The target is a DUF4242 domain-containing protein from Mycobacterium, possibly one domain of the full protein: MPNGERARSRYLAEWYTPRLSVQRIGDIAERLRRTLAAMPGEPNAPQLLYAVEVPRDAYAFGVFAADSPEVVLHACQQAGLPADRVTAAVEAL
The starting binder is a nanobody, numbered here sequentially along its chain: QVQLQESGGGLVQAGGSLRLSCAVSGISVSVATTYWYRQAPGKQRELVAIITRFGDIYYADSAKGRFTISRDNTKNTVYLQMDNLKPEDTAVYYCNAAHRLGQYWGQGTQVTVSS

Co-folded model of the target and the binder:
């Protein structure tokens, strides 16, 4: 990190579903980013940093920079991809 | 067919309490994330509370400390207990159940808080 600069909190959003094969993970990530960009009145809207699908386990996750887990849950629901769980994440080096 | 029916709204004095119910049929509440939203006249619908399928609970700032979301899997119902109600809480309250790529809305229940 640059000296003295604060980073936003990270949240892991999880999807436990074989239904991700209805839409590719890339299309889902684009939909999430588009929905987040269109959210009015949210000065620090959640930002999707990256998403991963693990097809063997019918599992996907996305890492968000956000101010709270409920904002992430709300944003995912608005995008038509409601998260099953959102957990605070801590980066490890 | 998945259906959600809210109930428990009404007229209440400021400082009073109400318990809203969201009765769900067609799916189990245990496999869905349930949201409570509200919409006051002339305002956008806003989030109030969330209970995830795993039972994790989240509140909007306006609800923290006054509202409690809970779930009864036996009755297939999600509740919103609202205490210390204020006139600003006057709105139509909606529940939403989200499961995988589908979501379902109830018709709403009116809550009116008078001083």
């Amino acid at each position: 990190m640059p000296n003295g600069e604060r980073a936003r909190s990270r949240y892991l959003a999880e999807w436990y579903t074989p239904r991700l094969s209805v839409q590719r993970i890339g299309d889902i990530a684009e939909r999430l980013r588009r929905t987040l960009a269109a959210m009015p009145g949210e000065p620090n809207a959640p930002q999707l940093l990256y998403a991963v699908e693990v097809p063997r386990d019918a599992y996907a996750f996305g890492v968000f920079a956000a101010d709270s887990p409920e904002v992430v849950l709300h944003a995912c629901q608005q995008a038509g991809l409601p998260a099953d769980r959102v957990t605070a994440a801590v980066e490890a080096l | 067919q998945v259906q959600l029916q809210e109930s428990g709204g009404g007229l209440v004095q400021a400082g009073g309490s109400l318990r809203l119910s969201c009765a769900v049929s067609g799916i189990s509440v245990s496999v869905a994330t349930t949201y409570w939203y509200r919409q006051a006249p002339g305002k956008q619908r806003e989030l109030v509370a969330i209970i995830t399928r795993f039972g994790d609970i989240y509140y909007a700032d306006s609800a923290k400390g006054r509202f409690t979301i809970s779930r009864d899997n036996t009755k297939n119902t999600v509740y919103l207990q609202m205490d210390n109600l204020k006139p600003e809480d006057t709105a139509v309250y909606y529940c939403n159940a989200a499961h995988r790529l589908g979501q379902y809305w109830g018709q709403g229940t009116q809550v009116t808080v008078s001083s």

The nanobody sat on a mixed surface of the target. One side was helical, with Pro69, Glu70, Leu73, His74 and Gln77. Beside it lay the strand residues Tyr16, Asp84, Arg85 and Val86, and a stretch around Thr17 and Pro18. The surface therefore offered greasy patches, polar groups and charges of both signs. In the starting model, the binder's Tyr35, Tyr37 and Gln103 gathered around the target's His74 and Gln77, while Ile50 and Tyr58 covered Glu70 and Leu73. The binder's Arg53 paired with the target's Asp84, and its Asp56 with Arg85. Every structure and every outcome described here was computed, not measured: they are in silico predictions of binding, based on a model's own scoring of the interface. In what follows, the parent is the best design so far.

Trial 1 made the replacement Y59A in CDR2, and it was predicted to be neutral. The parent stayed as it was. The binder's Tyr59 had only grazed the target's Glu70, and Ala59 did the same. A large aromatic ring could probably be dispensed with here because it was doing so little at the interface.

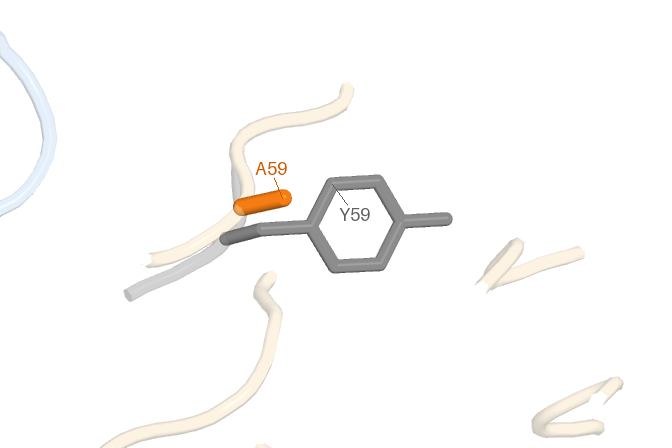
Close-up of Y59A, with the old side chain in gray and the new one in orange; target residues are shown in blue in these views, but none is close enough to be drawn here. The close-ups each come from a single predicted structure, whose polar contacts are dashed; the description keeps to bonds found in a majority of the models.

Trial 2 combined Y35Q + L101G + Q103E, and the predicted effect was strongly negative, so the parent was kept. Before the change, the binder's Tyr35 hydrogen-bonded to the backbone of the target's Leu73 and lay against Gln77, Leu101 had no steady contact, and Gln103 hydrogen-bonded to Gln77. With all three replaced, the model no longer settled on a reliable binding arrangement. Losing the aromatic ring at position 35 may have contributed, but the trial could not separate the three.

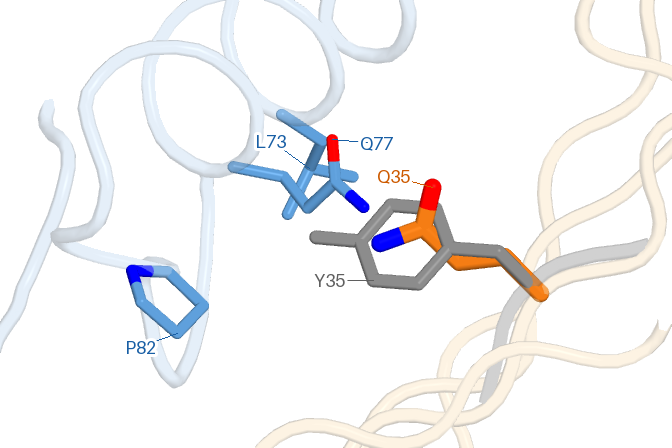
Close-up of Y35Q, laid onto the earlier design's pose, with the target's Leu73, Gln77 and Pro82.

Trial 3 made the replacement D56E in CDR2. It was predicted to be beneficial and was carried forward into the parent. Asp56 had formed a salt bridge with the target's Arg85, and Glu56, one carbon longer but equally negative, formed it too. Elsewhere, small contacts came and went: Tyr35, for example, exchanged its hydrogen bond to Leu73 for packing against that residue. Since the key charge pair was present both before and after, the contacts do not clearly explain the gain.

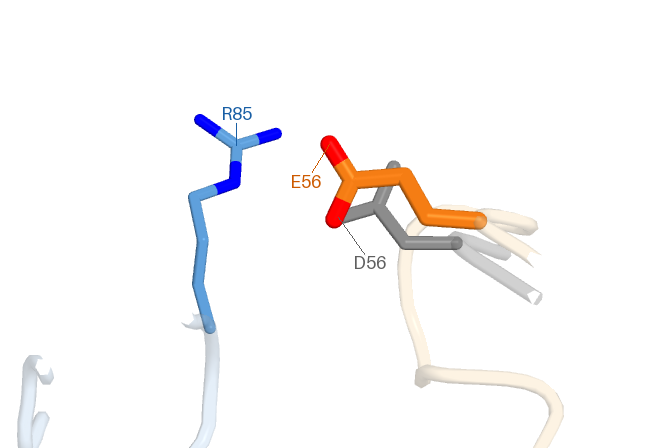
Close-up of D56E beside the target's Arg85.

Trial 4 made the replacement R100D in CDR3, and the predicted effect was positive, so Asp100 joined the parent. In the parent, Arg100 had made only glancing contact with the target's Pro18 and Pro82. Asp100 formed a salt bridge with the target's Arg19 and a hydrogen bond to Thr17, while its own backbone also hydrogen-bonded to Arg19. The neighboring Leu101 now rested on Thr17 and Leu81. The likely reason is charge: a negative side chain suits a site next to an arginine better than a positive one does.

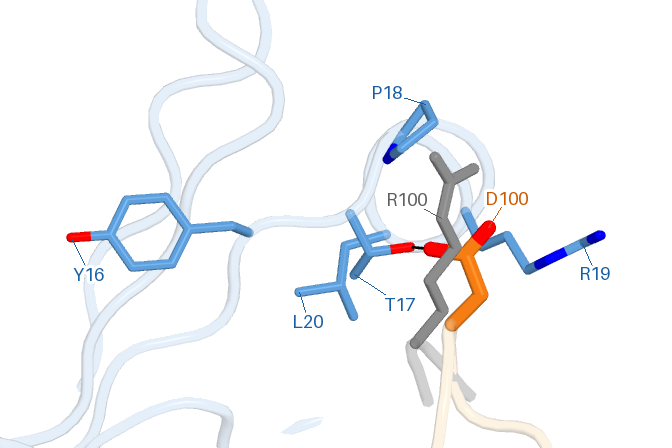
Close-up of R100D with the target's Tyr16, Thr17, Pro18, Arg19 and Leu20.

Trial 5 made the replacement Y58M in CDR2; it was predicted to be neutral, and the parent was unchanged. Tyr58 had covered the target's Pro69, Glu70 and Leu73 and hydrogen-bonded to the backbone of Val86. Met58 kept the packing but lost the hydrogen bond. The preserved packing, by a side chain that is also large and mostly nonpolar, probably offset that loss.

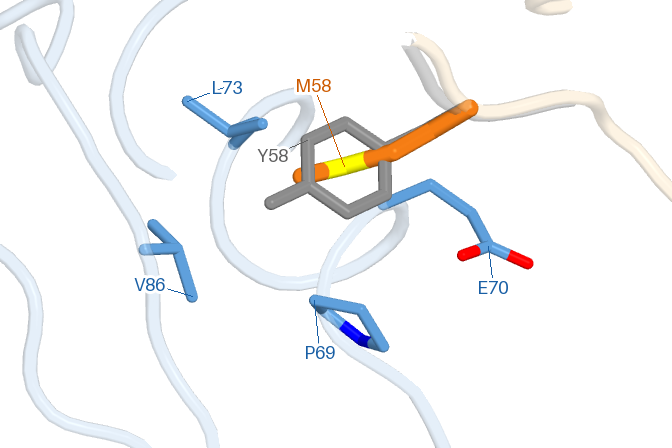
Close-up of Y58M with the target's Pro69, Glu70, Leu73 and Val86.

Trial 6 combined T33K + T52R + D100E, which together were predicted to be strongly deleterious. The parent stood. In it, Thr33 lay at the edge of the target's Ala83 and Asp84, Thr52 touched Leu73, and Asp100 held its salt bridge with Arg19. The triple variant gave no dependable pose. Two long, charged side chains replacing small threonines may have been hard to accommodate, but no single replacement can be blamed, including the otherwise conservative D100E.

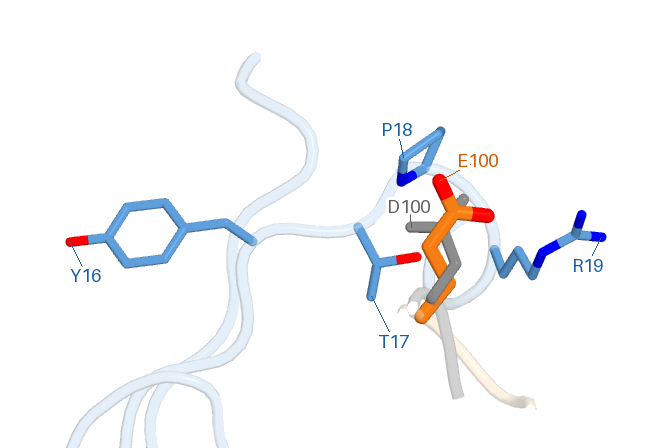
Close-up of D100E, laid onto the earlier design's pose, with the target's Tyr16, Thr17, Pro18 and Arg19.

Trial 7 combined Y35R + Y58P + L101G. Its predicted effect was strongly negative, and the parent was retained. Tyr35 had packed against the target's Gln77, Tyr58 had covered Pro69, Glu70 and Leu73, and Leu101 had rested on Thr17, Leu20 and Leu81. The model could not place the variant with confidence. All three replacements removed a sizeable nonpolar or aromatic surface, which is a plausible shared cause, though their separate effects remain unknown.

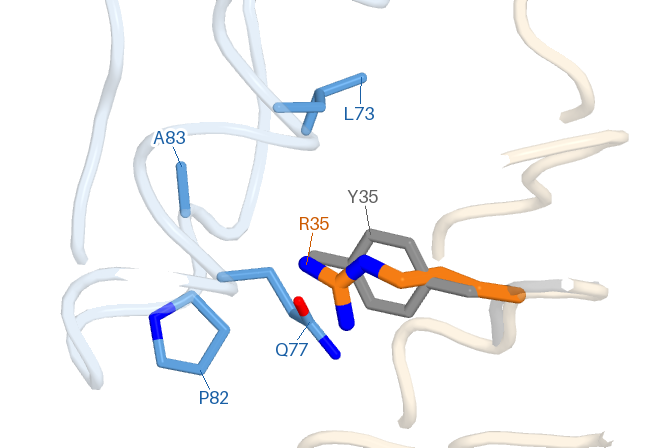
Close-up of Y35R, laid onto the earlier design's pose, with the target's Leu73, Gln77, Pro82 and Ala83.

Trial 8 combined T33R + R53K + N96Q, and the set was predicted to be strongly deleterious, leaving the parent in place. Thr33 and Asn96 had made only marginal contacts, with the target's Ala83 and Asp84 and with Gln77 respectively, whereas Arg53 had formed a salt bridge with Asp84. No trustworthy pose emerged. R53K kept the positive charge, so loss of charge there cannot be the explanation; the bulkier Arg33 is one suspect, but the trial does not isolate it.

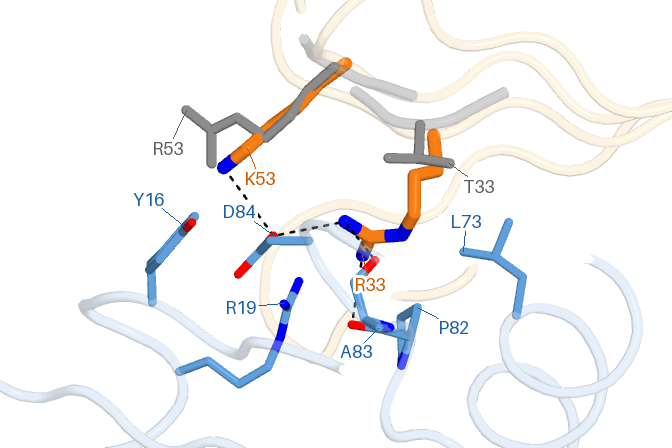
Close-up of T33R and R53K with the target's Tyr16, Arg19, Leu73, Pro82, Ala83 and Asp84.

Trial 9 made the replacement R53V in CDR2, and the predicted effect was strongly negative. The parent kept Arg53. That arginine had packed against the target's Asp84 and formed a salt bridge with it; Val53 merely brushed the same residue. An uncharged valine cannot replace the charge pair, which may account for some of the loss, although a single variant does not show that the pair was indispensable.

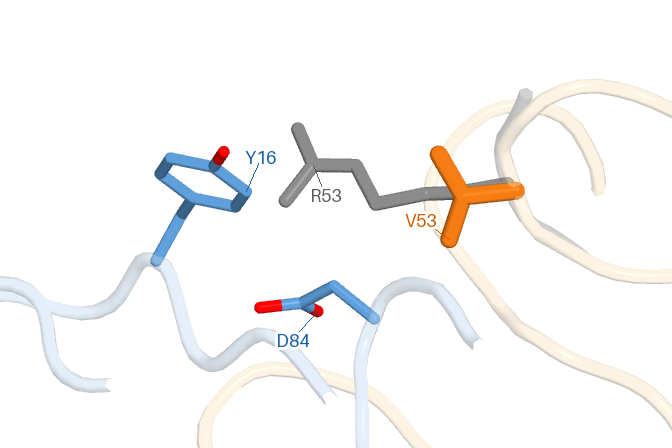
Close-up of R53V with the target's Tyr16 and Asp84.

Trial 10 combined T34V + R53G + G102L. Together they were predicted to be beneficial, and all three entered the parent. Position 34 had no steady contact with the target before or after. Gly53 gave up the salt bridge with Asp84, yet Leu102 gained packing against the target's Arg19, Thr33 hydrogen-bonded to the backbone of Ala83, and the framework's Leu47 reached His74. These new contacts may have compensated for the lost charge pair. The trial cannot say which replacement helped, but it does show that the pair with Asp84 was not essential in this combination.

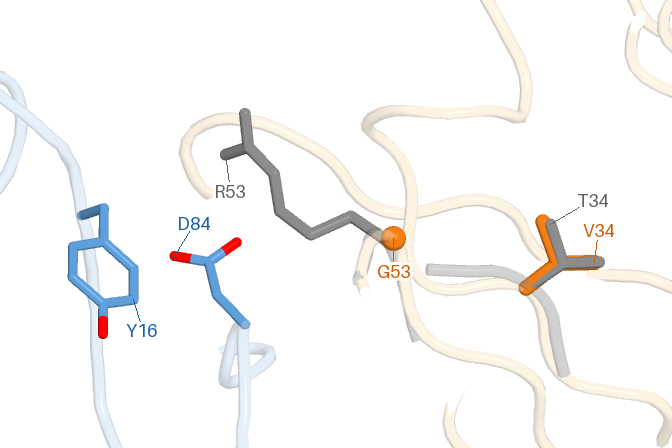
Close-up of R53G and T34V with the target's Tyr16 and Asp84.

Trial 11 made the replacement L101D in CDR3; it was predicted to be strongly deleterious, and the parent was kept. Leu101 had packed among the target's Thr17, Arg19, Leu20 and Leu81. With Asp101 the model found no reliable arrangement. Arg19 is nearby, but a charged side chain is probably a poor match for a pocket lined by two leucines.

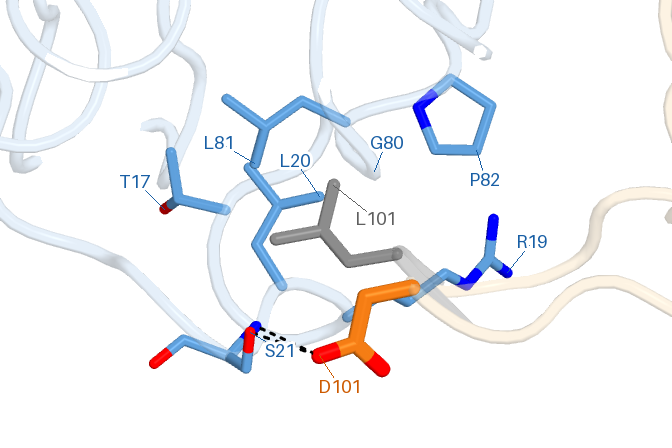
Close-up of L101D with the target's Thr17, Arg19, Leu20, Ser21, Gly80, Leu81 and Pro82.

Trial 12 combined F54I + Y58M + L101W, with a strongly negative predicted effect, so the parent did not change. Phe54 had packed against the target's Tyr16 and Arg85, Tyr58 against Pro69, Glu70 and Leu73, and Leu101 against its leucine-lined site. The pose was lost. Y58M had been neutral alone in an earlier parent, which points toward the other two, perhaps the much larger Trp101, but this remains unproven.

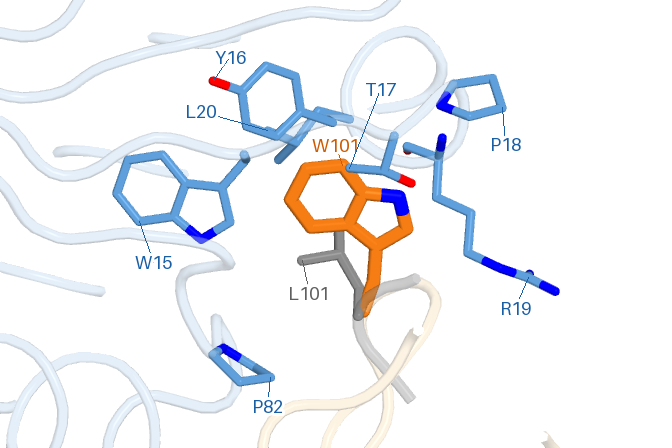
Close-up of L101W, laid onto the earlier design's pose, with the target's Trp15, Tyr16, Thr17, Pro18, Arg19, Leu20 and Pro82.

Trial 13 made the replacement I50Y in CDR2. It was predicted to be strongly deleterious, and Ile50 remained in the parent. The isoleucine had packed against the target's Glu70 and Leu73, whereas the tyrosine variant yielded no confident placement. The most likely problem is size: a bulky ring where a compact side chain had fitted.

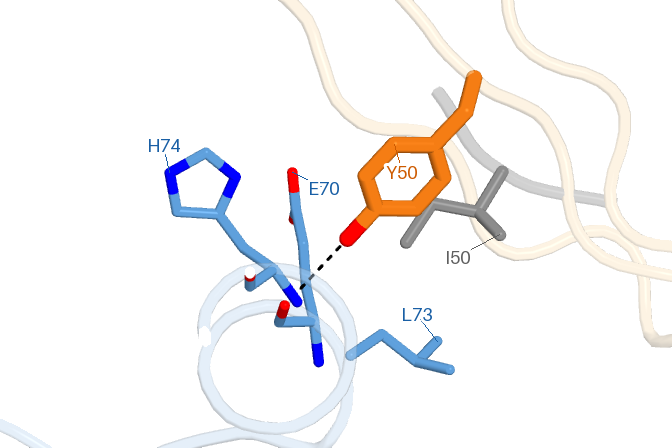
Close-up of I50Y with the target's Glu70, Leu73 and His74.

Trial 14 made the replacement Y35N in CDR1, and the predicted effect was strongly negative; the parent held. Tyr35 had packed against the target's Gln77. Asn35 hydrogen-bonded to Gln77 instead, but the whole pose shifted, and Thr33, Tyr37 and Leu47 lost contacts with Ala83, Gln77 and His74. The small polar side chain probably could not replace the bulk of the aromatic ring, even with a hydrogen bond of its own.

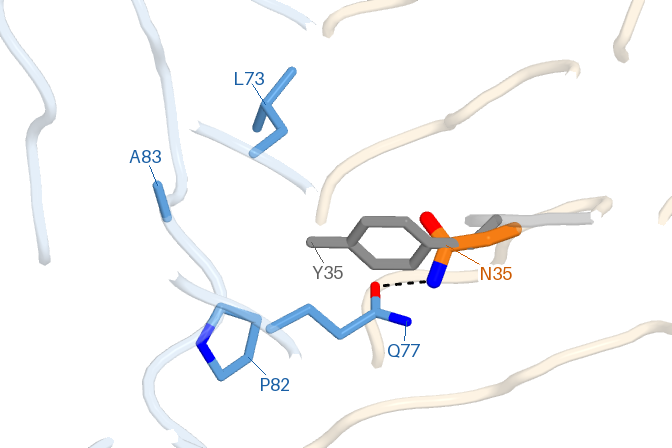
Close-up of Y35N with the target's Leu73, Gln77, Pro82 and Ala83.

Trial 15 made the replacement I50E in CDR2, again at the position facing the target's Glu70 and Leu73. It was predicted to be strongly deleterious, so the parent was unaltered. The model reached no convincing pose. A negative side chain beside the target's own Glu70 would be expected to repel it, and it would also give up the nonpolar match with Leu73.

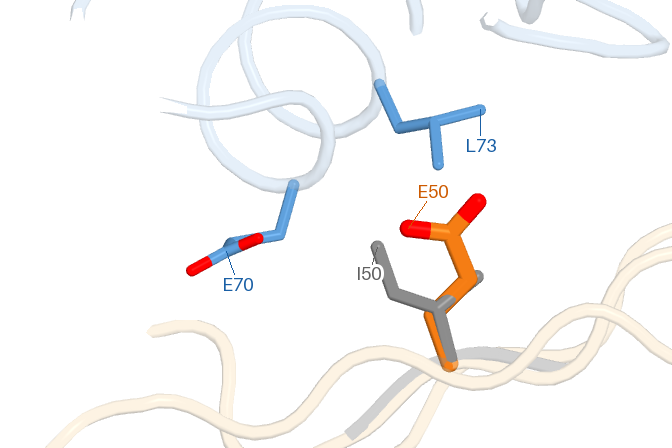
Close-up of I50E, laid onto the earlier design's pose, with the target's Glu70 and Leu73.

Trial 16 made the replacement E56D, restoring the original residue in CDR2, and was predicted to be neutral. The parent retained Glu56. Both side chains formed the salt bridge with the target's Arg85, though Glu56 also packed against it. The shared negative charge probably matters more here than the difference in length.

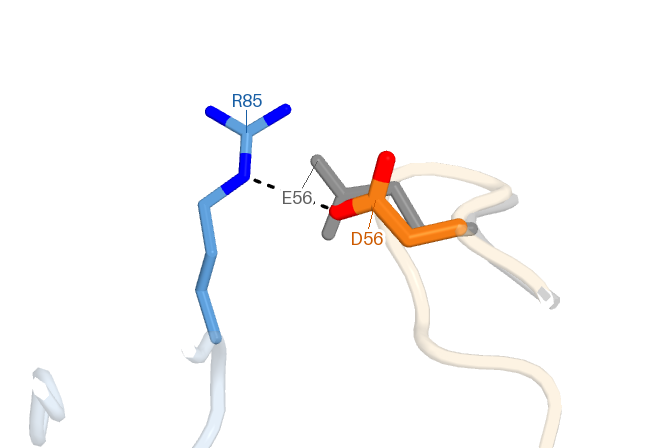
Close-up of E56D beside the target's Arg85.

Trial 17 made the replacement L102Q in CDR3, which was likewise predicted to be neutral, and Leu102 stayed in the parent. Both leucine and glutamine packed against the target's Arg19. The contact evidently did not require a purely nonpolar side chain, since glutamine has similar reach.

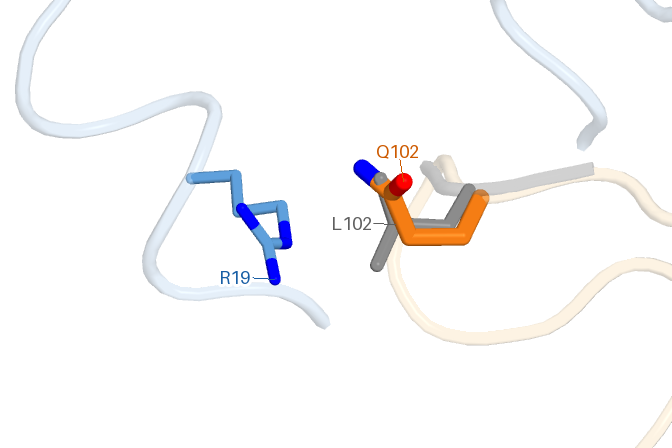
Close-up of L102Q beside the target's Arg19.

The best design overall was therefore the parent that emerged from trial 10, carrying T34V + R53G + D56E + R100D + G102L relative to the start: QVQLQESGGGLVQAGGSLRLSCAVSGISVSVATVYWYRQAPGKQRELVAIITGFGEIYYADSAKGRFTISRDNTKNTVYLQMDNLKPEDTAVYYCNAAHDLLQYWGQGTQVTVSS
It was predicted to be far better than the starting design, with a confidently modelled interface.

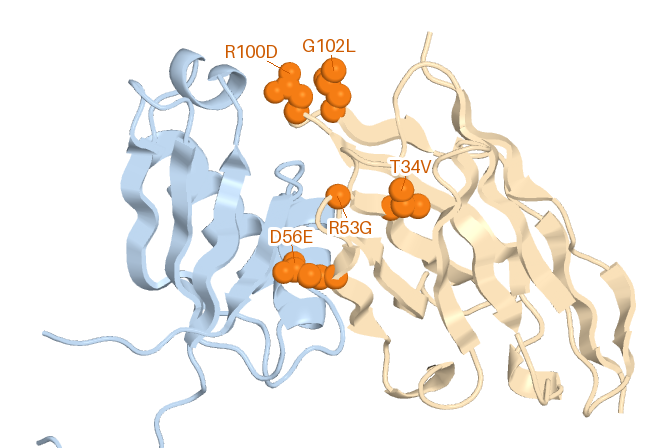
The whole final complex, with the target in pale blue, the binder in pale orange, and the side chains that differ from the start as orange spheres.

Taken together, the predictions favor a binder that meets this target with a firm nonpolar and aromatic core, framed by well-placed negative charges. Position 50 calls for a compact nonpolar side chain against the target's Glu70 and Leu73; both a bulky ring and an acid were strongly disfavored. Position 35 favors tyrosine near Gln77, since asparagine alone was strongly deleterious despite its hydrogen bond, and glutamine and arginine appeared only in failed combinations. Position 101 wants leucine among Thr17, Arg19, Leu20 and Leu81. Aspartate was clearly disfavored there, while the evidence against glycine and tryptophan is tangled with other replacements.

For charge, the predictions favor an acid at position 100 to pair with the target's Arg19. Aspartate did this well; glutamate was never tested alone. An acid at position 56 suits Arg85, and the advantage of glutamate over aspartate appeared in one parent but not in a later one. Position 58 needs a large side chain that covers Pro69, Glu70 and Leu73, and either tyrosine or methionine served when tested singly. Position 102 accepted leucine or glutamine against Arg19, and position 59 tolerated alanine.

Position 53 calls for the most caution. Valine was strongly disfavored in one parent, yet glycine was part of a beneficial combination, so the salt bridge with Asp84 is neither clearly required nor safely discarded in isolation. Long, positively charged side chains at position 33 are best treated as a risk rather than a proven fault, because they were only tried alongside other replacements. Above all, the predictions advise against placing a negative charge beside Glu70 at position 50, or a charge within the leucine-lined site around position 101.